# A minibinder against an Aspergillus formyl transferase C-terminal domain-containing protein

An arginine near the start of the target chain marked this site, a positive charge set beside an exposed strand edge and a largely hydrophobic helix face. The target was a formyl transferase C-terminal domain-containing protein from Aspergillus, possibly represented here by a single domain.

Target sequence: MSSFRGPAPLHHTLLAGRTKTGVTLQTLHVKHFDHGVILQQTPAPGFEIPNPDTCTVPELLNIVAPKGAEILLDGIRKGLFVPPIEDAGWRASQGDEPLIHAAKIKPEDRHIDWVNWTWKDINRRNRVLGPLWSKTLAVSDPTSGNPLFQQRRVILSEMEEVDTLKGCEAFSLIPGLPFVDSAHPIDRQQGKGLYVFTRDGKLIQIHQMKVEGEQNADGVRAALKARMLSDRTFHSGAADFTPFHNPLQ

Starting minibinder: MIKIPEYQFPGFSDEFKISLAEKASEEMKPFVDDPDELEISKETDDDGDPFIIIRYKGEPLLTLYLN

Predicted starting complex, target first:
Amino acid sequence: MSSFRGPAPLHHTLLAGRTKTGVTLQTLHVKHFDHGVILQQTPAPGFEIPNPDTCTVPELLNIVAPKGAEILLDGIRKGLFVPPIEDAGWRASQGDEPLIHAAKIKPEDRHIDWVNWTWKDINRRNRVLGPLWSKTLAVSDPTSGNPLFQQRRVILSEMEEVDTLKGCEAFSLIPGLPFVDSAHPIDRQQGKGLYVFTRDGKLIQIHQMKVEGEQNADGVRAALKARMLSDRTFHSGAADFTPFHNPLQ
Amino acid sequence: MIKIPEYQFPGFSDEFKISLAEKASEEMKPFVDDPDELEISKETDDDGDPFIIIRYKGEPLLTLYLN
């Protein structure tokens, strides 16, 4: 089973959906051990990550740290670092499973890819990395006679899979297109839902949204204030809403 | 006594850091002449992997990888 290395191994363990992990005690004395020797290690296949579909990085650290402390203290007590040193580890690198680089988490890792990510992917990333974001077009100055559209970053919070809505089926063909429930009059949309389909056809309600330069608010209010959404119903066959943009390829 | 530089253990509670330092110092006593020269810290290796390390008089003795 592949191990993650680099600045964020716990993040990548959870992002990969792994159910097991471990700790490794080794020496760094380089005179005779140029690549270190494993003194003690969590036995194969590792220990269980409890509730791996809901576990967060802080929760995983709270589990892993005490186990690491116990291995460290036991290794000291046994004098495992005193020569002659025996290699005691099992190997993920027995030729079959390479080490995987656990790169530092970047802002781009939270940029929702509405083309390639299913709801399961989006939901997992939201849990592990925190609030995800998209870009969209919004009017830059609503008081101008000739308004310009700018890209703005929007942070999507409190996303929830919901049951289907009547009359919204056509939007399932356009993942990442935010829309409102046309069953309510335009002037009654405040406090109602802002919705979007994922590529795998799941209907998601966005309860909170923060548009760059604006206060966080419920999704519909935030989109209307930023002029991302049309007050029109979904009758026309033209999108009334500015779509969420996908990461550049 | 094992020294724990505050900035090298981000994300761990003070209780955990102190407890680990005290227990590790006690277990190290049979192996060192001067326990006050022990240090425990978090460092990053050449590949960018974080590890916890114990040093004695500047020399590394042990590392622990949490992965």

Nothing was measured experimentally; all structures and binding effects were computational predictions.

In the starting model, the binder's first helix lay against the target helix running from Ala65 to Arg77. Its third strand formed backbone hydrogen bonds with target Thr24 and Gln26, and its second strand reached the arginine, target Arg5. Each mutant carried one substitution in the binder and was compared with the current lead, the best design up to that point.

## The second strand and the target's helix face

Phe51→Tyr left predicted binding about the same. On the binder's second strand, the phenylalanine had rested against target Leu28, whereas the tyrosine found no consistent partner. That contact therefore seemed to contribute little, and the starting design remained the current lead.

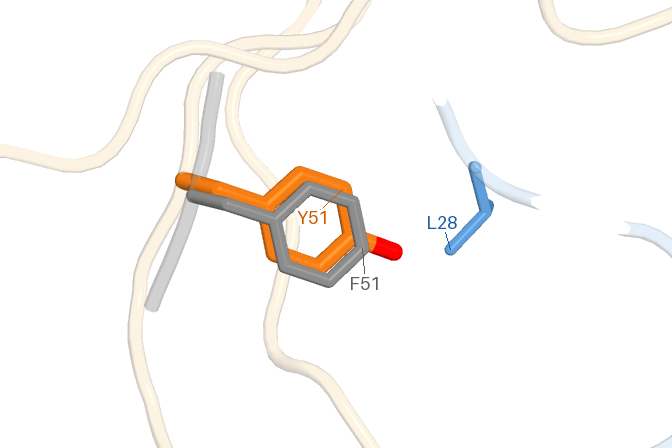
Phe51→Tyr beside target Leu28, with the old side chain in gray, the new one in orange and the target in blue. The close-ups each come from a single predicted structure, whose polar contacts are dashed; only those that persist from model to model count as bonds in the text.

The Leu20→Tyr mutant was predicted to bind more weakly and was set aside. Leu20, on the binder's first helix, had fitted against target Ala69, Leu72 and Leu73. A larger ring bearing a hydroxyl may have suited this nonpolar patch poorly, but the mutant could not be placed reliably, so its contacts were unknown.

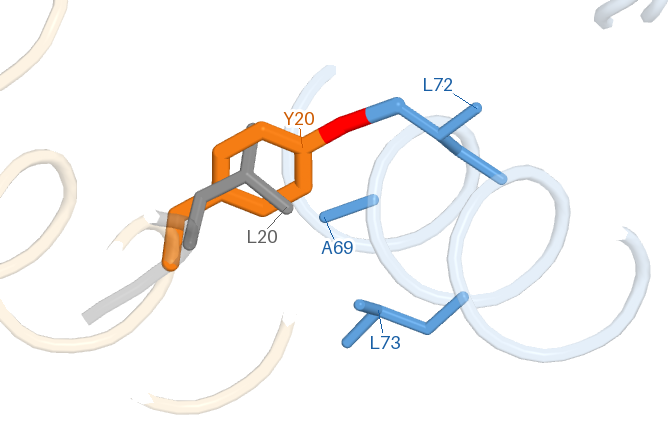
Leu20→Tyr with target Ala69, Leu72 and Leu73.

With Leu62→Tyr, computed binding went down. The leucine projected from the binder's third strand into a hydrophobic pocket formed by target Leu25, Leu72, Ile76 and Phe81. Modelling gave no trustworthy arrangement for the mutant, leaving crowding or burial of the hydroxyl as plausible but unconfirmed causes.

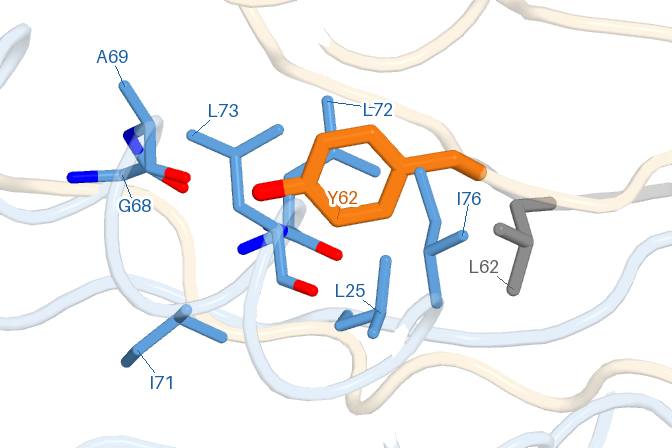
Leu62→Tyr laid onto the earlier design's pose, with target residues including Leu25, Leu72 and Ile76.

Leu62→Ile ranked about level with the current lead. Isoleucine only grazed target Leu72 and Ile76 and no longer reached Leu25 or Phe81. Taken with the tyrosine result, this suggested that the pocket tolerated a loose aliphatic fit more readily than a bulky polar ring. Leucine was kept.

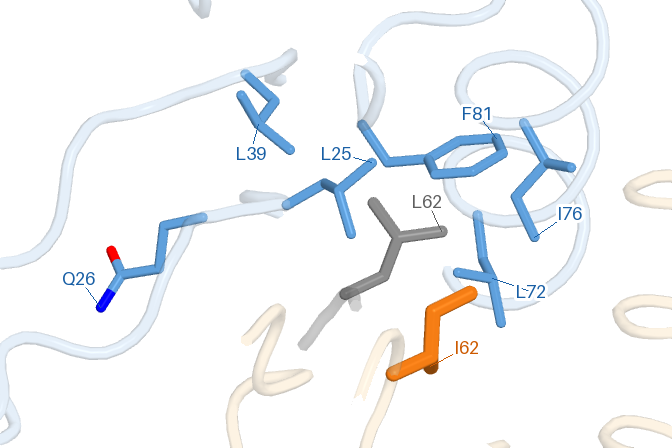
Leu62→Ile with target residues including Leu25, Leu72, Ile76 and Phe81.

## The first helix and the C-terminal tail

Predicted binding was weaker for Glu27→Met. The glutamate, on the binder's first helix, had lain against target Ile76 and Arg77 and formed a salt bridge with the latter. Methionine offered a long side chain without the charge, so loss of that pairing was a reasonable explanation, although the mutant's placement was too uncertain to confirm it.

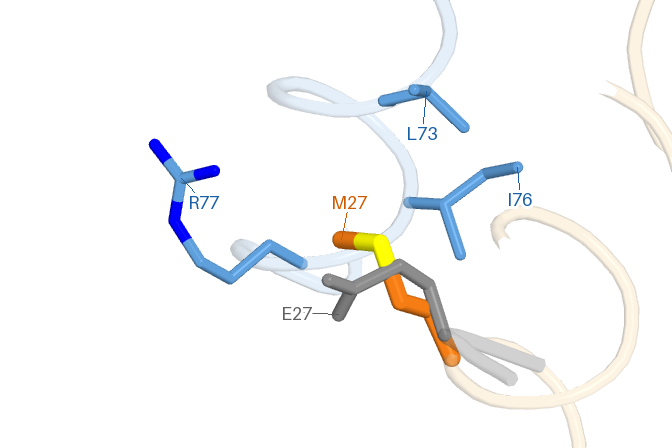
Glu27→Met with target Leu73, Ile76 and Arg77.

Leu66→Thr made no appreciable difference to computed binding. In the binder's tail, the leucine had touched target Val64; the smaller, more polar threonine held no lasting contact, and the binder shifted on the target. This hydrophobic contact appeared dispensable, and the starting design stayed in place.

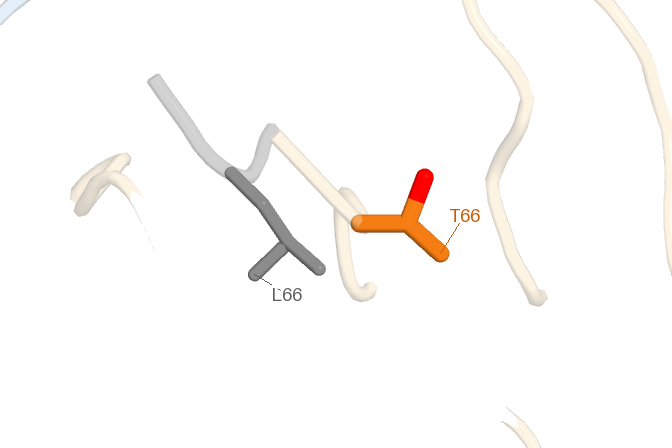
Leu66→Thr with the old binder laid onto the new pose and no target residue near enough to draw.

The Met28→Phe mutant was predicted to bind more tightly and became the current lead. From the binder's first helix, both side chains met target Ile76 and Phe81. Since the partners were unchanged, the gain probably came from fit: a rigid ring presents a broad surface to aliphatic and aromatic neighbours and has less flexibility to lose than methionine.

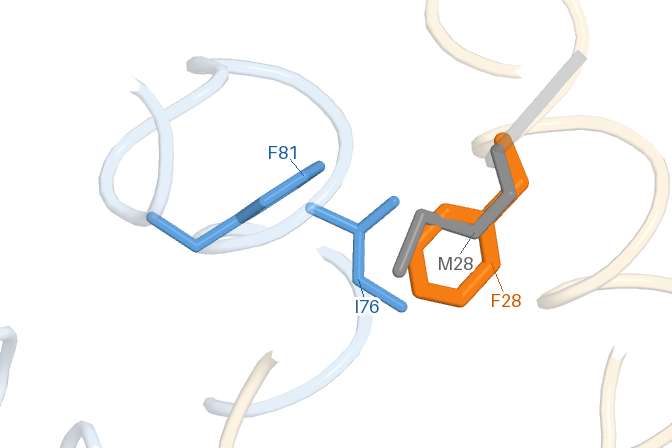
Met28→Phe with target Ile76 and Phe81.

On that background, Leu66→Met ranked about the same and was not retained. The binder's leucine now contacted target Val23 and Val64, and methionine kept these while reaching target Leu61. Neither adding nor removing contact at this tail position had moved the prediction.

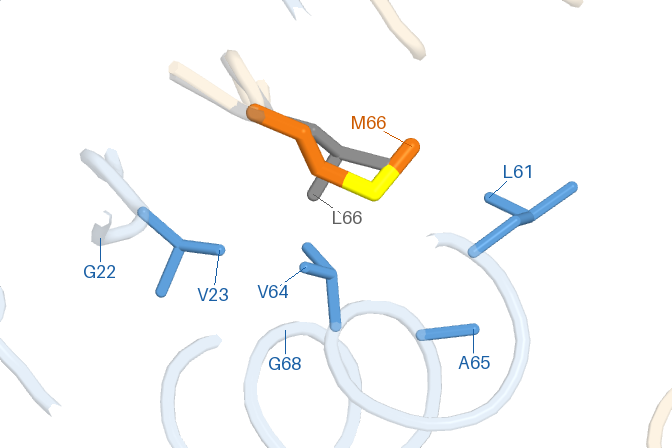
Leu66→Met with target residues including Val23, Leu61 and Val64.

## The Arg5 region and the strand pairing

Asp49→Gln made predicted binding far stronger and joined Phe28 in the current lead. The aspartate, on the binder's second strand, had formed a salt bridge with target Arg5 and a hydrogen bond to the backbone of target Gly6. Glutamine preserved the backbone bond, hydrogen-bonded to Arg5 and lay against both residues, while binder Pro50 lost contact with target Pro9.

The longer, neutral amide may have fitted this stretch better, and it would cost less to strip of water than a carboxylate. The contacts alone did not explain why the gain was so large.

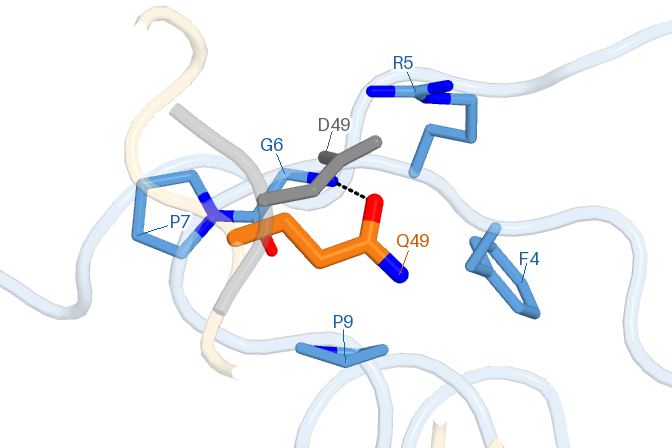
Asp49→Gln with target Phe4, Arg5, Gly6, Pro7 and Pro9.

Computed binding went up with Asp45→Glu, which was carried forward. Both acids formed a salt bridge from the binder's first strand to target Arg5, and the extra methylene may have allowed a more comfortable geometry. Other changes complicated that reading: binder Phe31 gained contact with target Arg77, binder Pro50 left target Pro7, and hydrogen bonds from binder Thr63 to target Gln26 and from binder Asn67 to target Thr21 disappeared.

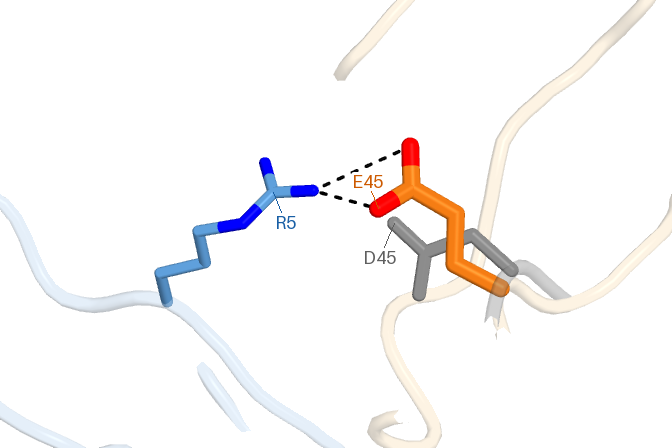
Asp45→Glu with target Arg5.

The Thr63→Lys mutant ranked alongside the current lead and did not replace it. Lysine maintained the third strand's main-chain pairing with target Gln26, which needs no particular side chain, but gave up the threonine's contact with target Leu28. Binder Pro50 regained target Pro9, and binder Glu45 lost its salt bridge to target Arg5. That this loss carried no evident net cost argued against giving the bridge too much weight.

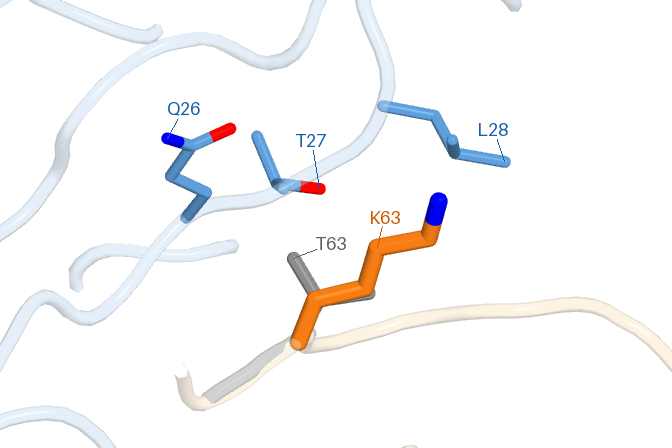
Thr63→Lys with target Gln26, Thr27 and Leu28.

Glu45→Arg ranked far worse. In place of the salt bridge, it put a positive charge next to target Arg5. New contacts between this binder arginine and target Asp34, and between binder Pro50 and target Pro7, did not compensate. Repulsion was the likeliest cause, consistent with both acids having paired with Arg5 from this position.

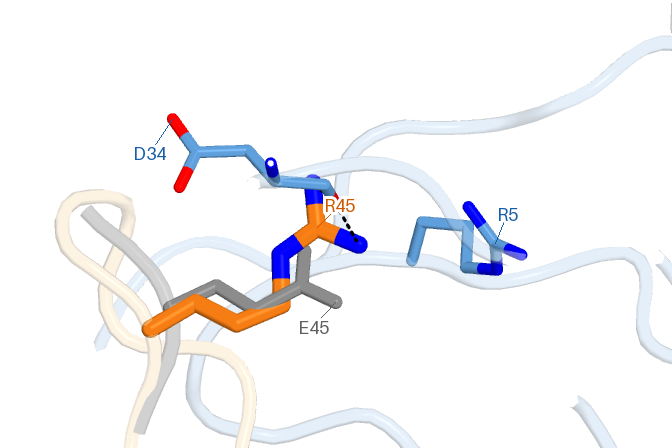
Glu45→Arg with target Arg5 and Asp34.

For Gln49→Trp, predicted binding was weaker. Tryptophan still lay against target Arg5 and Gly6 but lacked the hydrogen bond to the Gly6 backbone. The salt bridge from binder Glu45 also vanished, while binder Pro50 picked up target Pro9. Because aspartate had made the Gly6 bond too, glutamine's advantage seemed to lie in combining that bond with suitable length and neutrality.

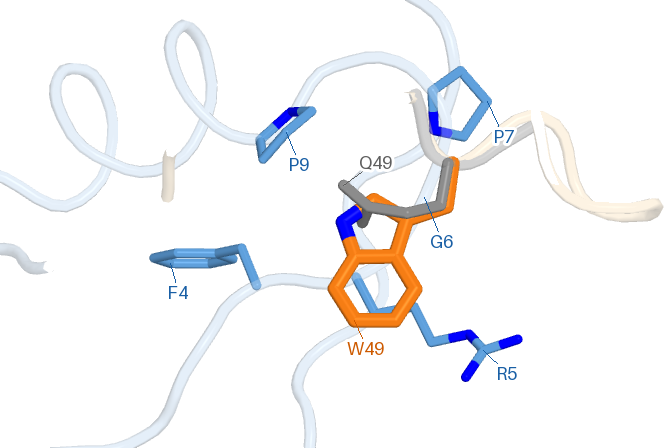
Gln49→Trp with target Phe4, Arg5, Gly6, Pro7 and Pro9.

## Side chains of the third strand

Computed binding went down sharply with Leu64→Arg. The binder's leucine had sat against target Gly68 and Leu72, whereas arginine only brushed Leu72. Nearby, binder Leu61 lost its backbone hydrogen bond to target Thr27 and its contact with target Phe81. A long, charged side chain probably could not settle on this nonpolar surface and disturbed the strand around it.

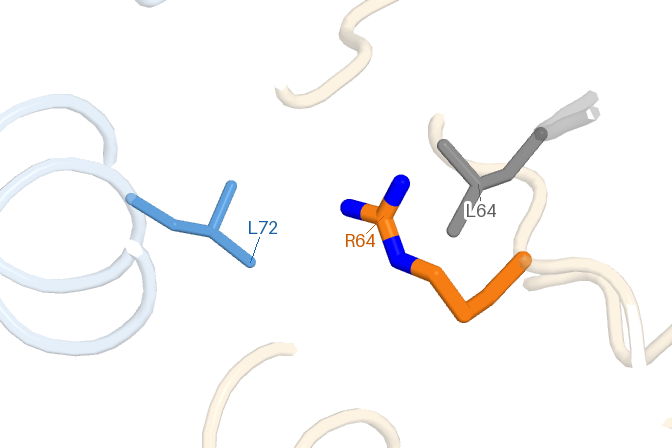
Leu64→Arg with target Leu72, the old binder laid onto the new pose.

Pro60→Val produced essentially no change in predicted binding, so proline stayed. At the start of the binder's third strand, either residue contacted target Leu28, suggesting that a small nonpolar side chain sufficed. Binder Phe31 lost touch with target Arg77 without an apparent penalty.

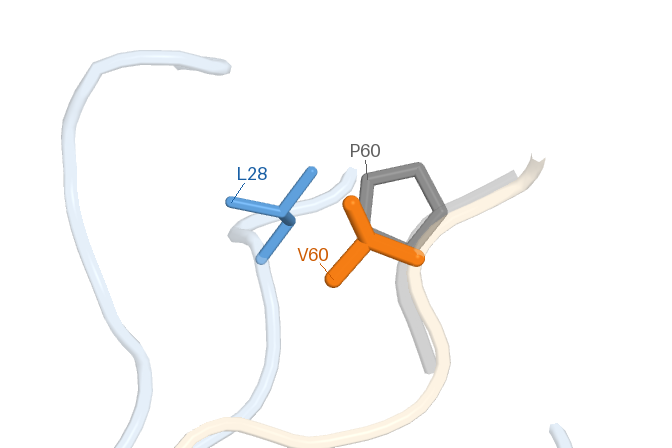
Pro60→Val with target Leu28.

## The helix face at Arg77

The Glu27→Val mutant was predicted to bind far more weakly. Valine still touched target Ile76 and Arg77 but could not form the salt bridge. Binder Leu20 lost target Ala69 and binder Leu62 lost target Leu72, although binder Pro50 gained target Pro7 and binder Asn67 gained a backbone hydrogen bond to target Thr21. Both uncharged replacements at position 27 had ranked worse, pointing to a role for the charge. Valine's short, branched shape, which is poorly suited to helices, may have added to the cost.

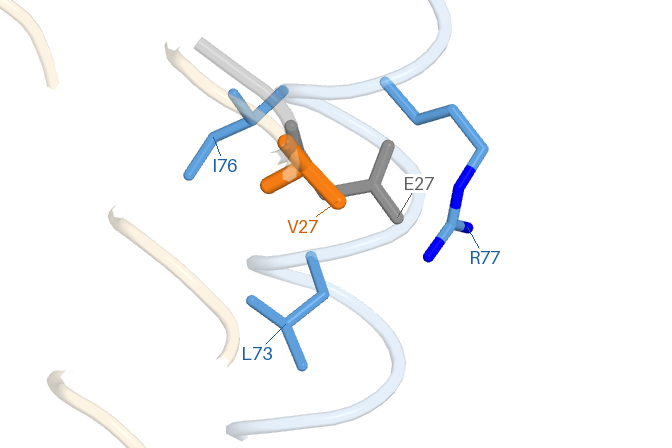
Glu27→Val with target Leu73, Ile76 and Arg77.

## The whole interface

The best design overall carried Met28→Phe/Asp45→Glu/Asp49→Gln. It ranked far better than the starting design, and its interface was predicted with confidence.

Final minibinder: MIKIPEYQFPGFSDEFKISLAEKASEEFKPFVDDPDELEISKETEDDGQPFIIIRYKGEPLLTLYLN

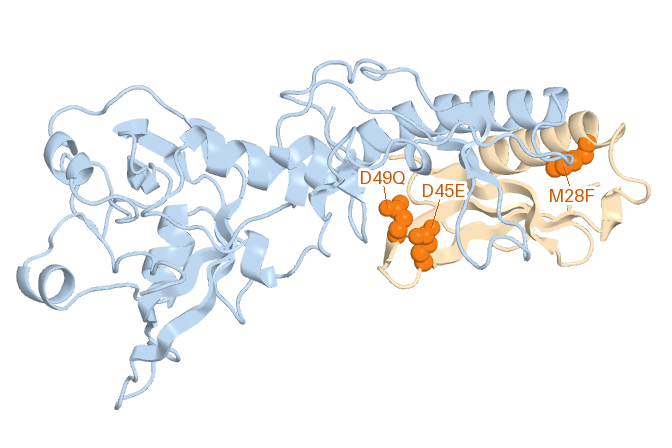
The final complex, with the target in pale blue, the binder in pale orange and the side chains of Met28→Phe/Asp45→Glu/Asp49→Gln as orange spheres.

Along the target helix, the predictions favored aliphatic side chains at binder positions 20, 62 and 64, phenylalanine at 28 against target Ile76 and Phe81, and glutamate at 27 opposite target Arg77. Around target Arg5, they favored glutamate at binder position 45 and a neutral glutamine at 49, hydrogen-bonded to the target's Gly6 backbone.

The final model also included main-chain pairing from binder Leu61, Thr63, Tyr65 and Asn67, nonpolar contacts from binder Phe12, Phe16 and Phe31, and a salt bridge from binder Asp47 to target Arg5, though their contributions were not tested directly. Binder positions 51, 60, 63 and 66 tolerated the substitutions tried without improving.

The predictions favored avoiding tyrosine at binder positions 20 and 62, nonpolar replacements at 27, tryptophan at 49, and arginine either at 45, beside the target's own positive charge, or at 64, against its hydrophobic helix face.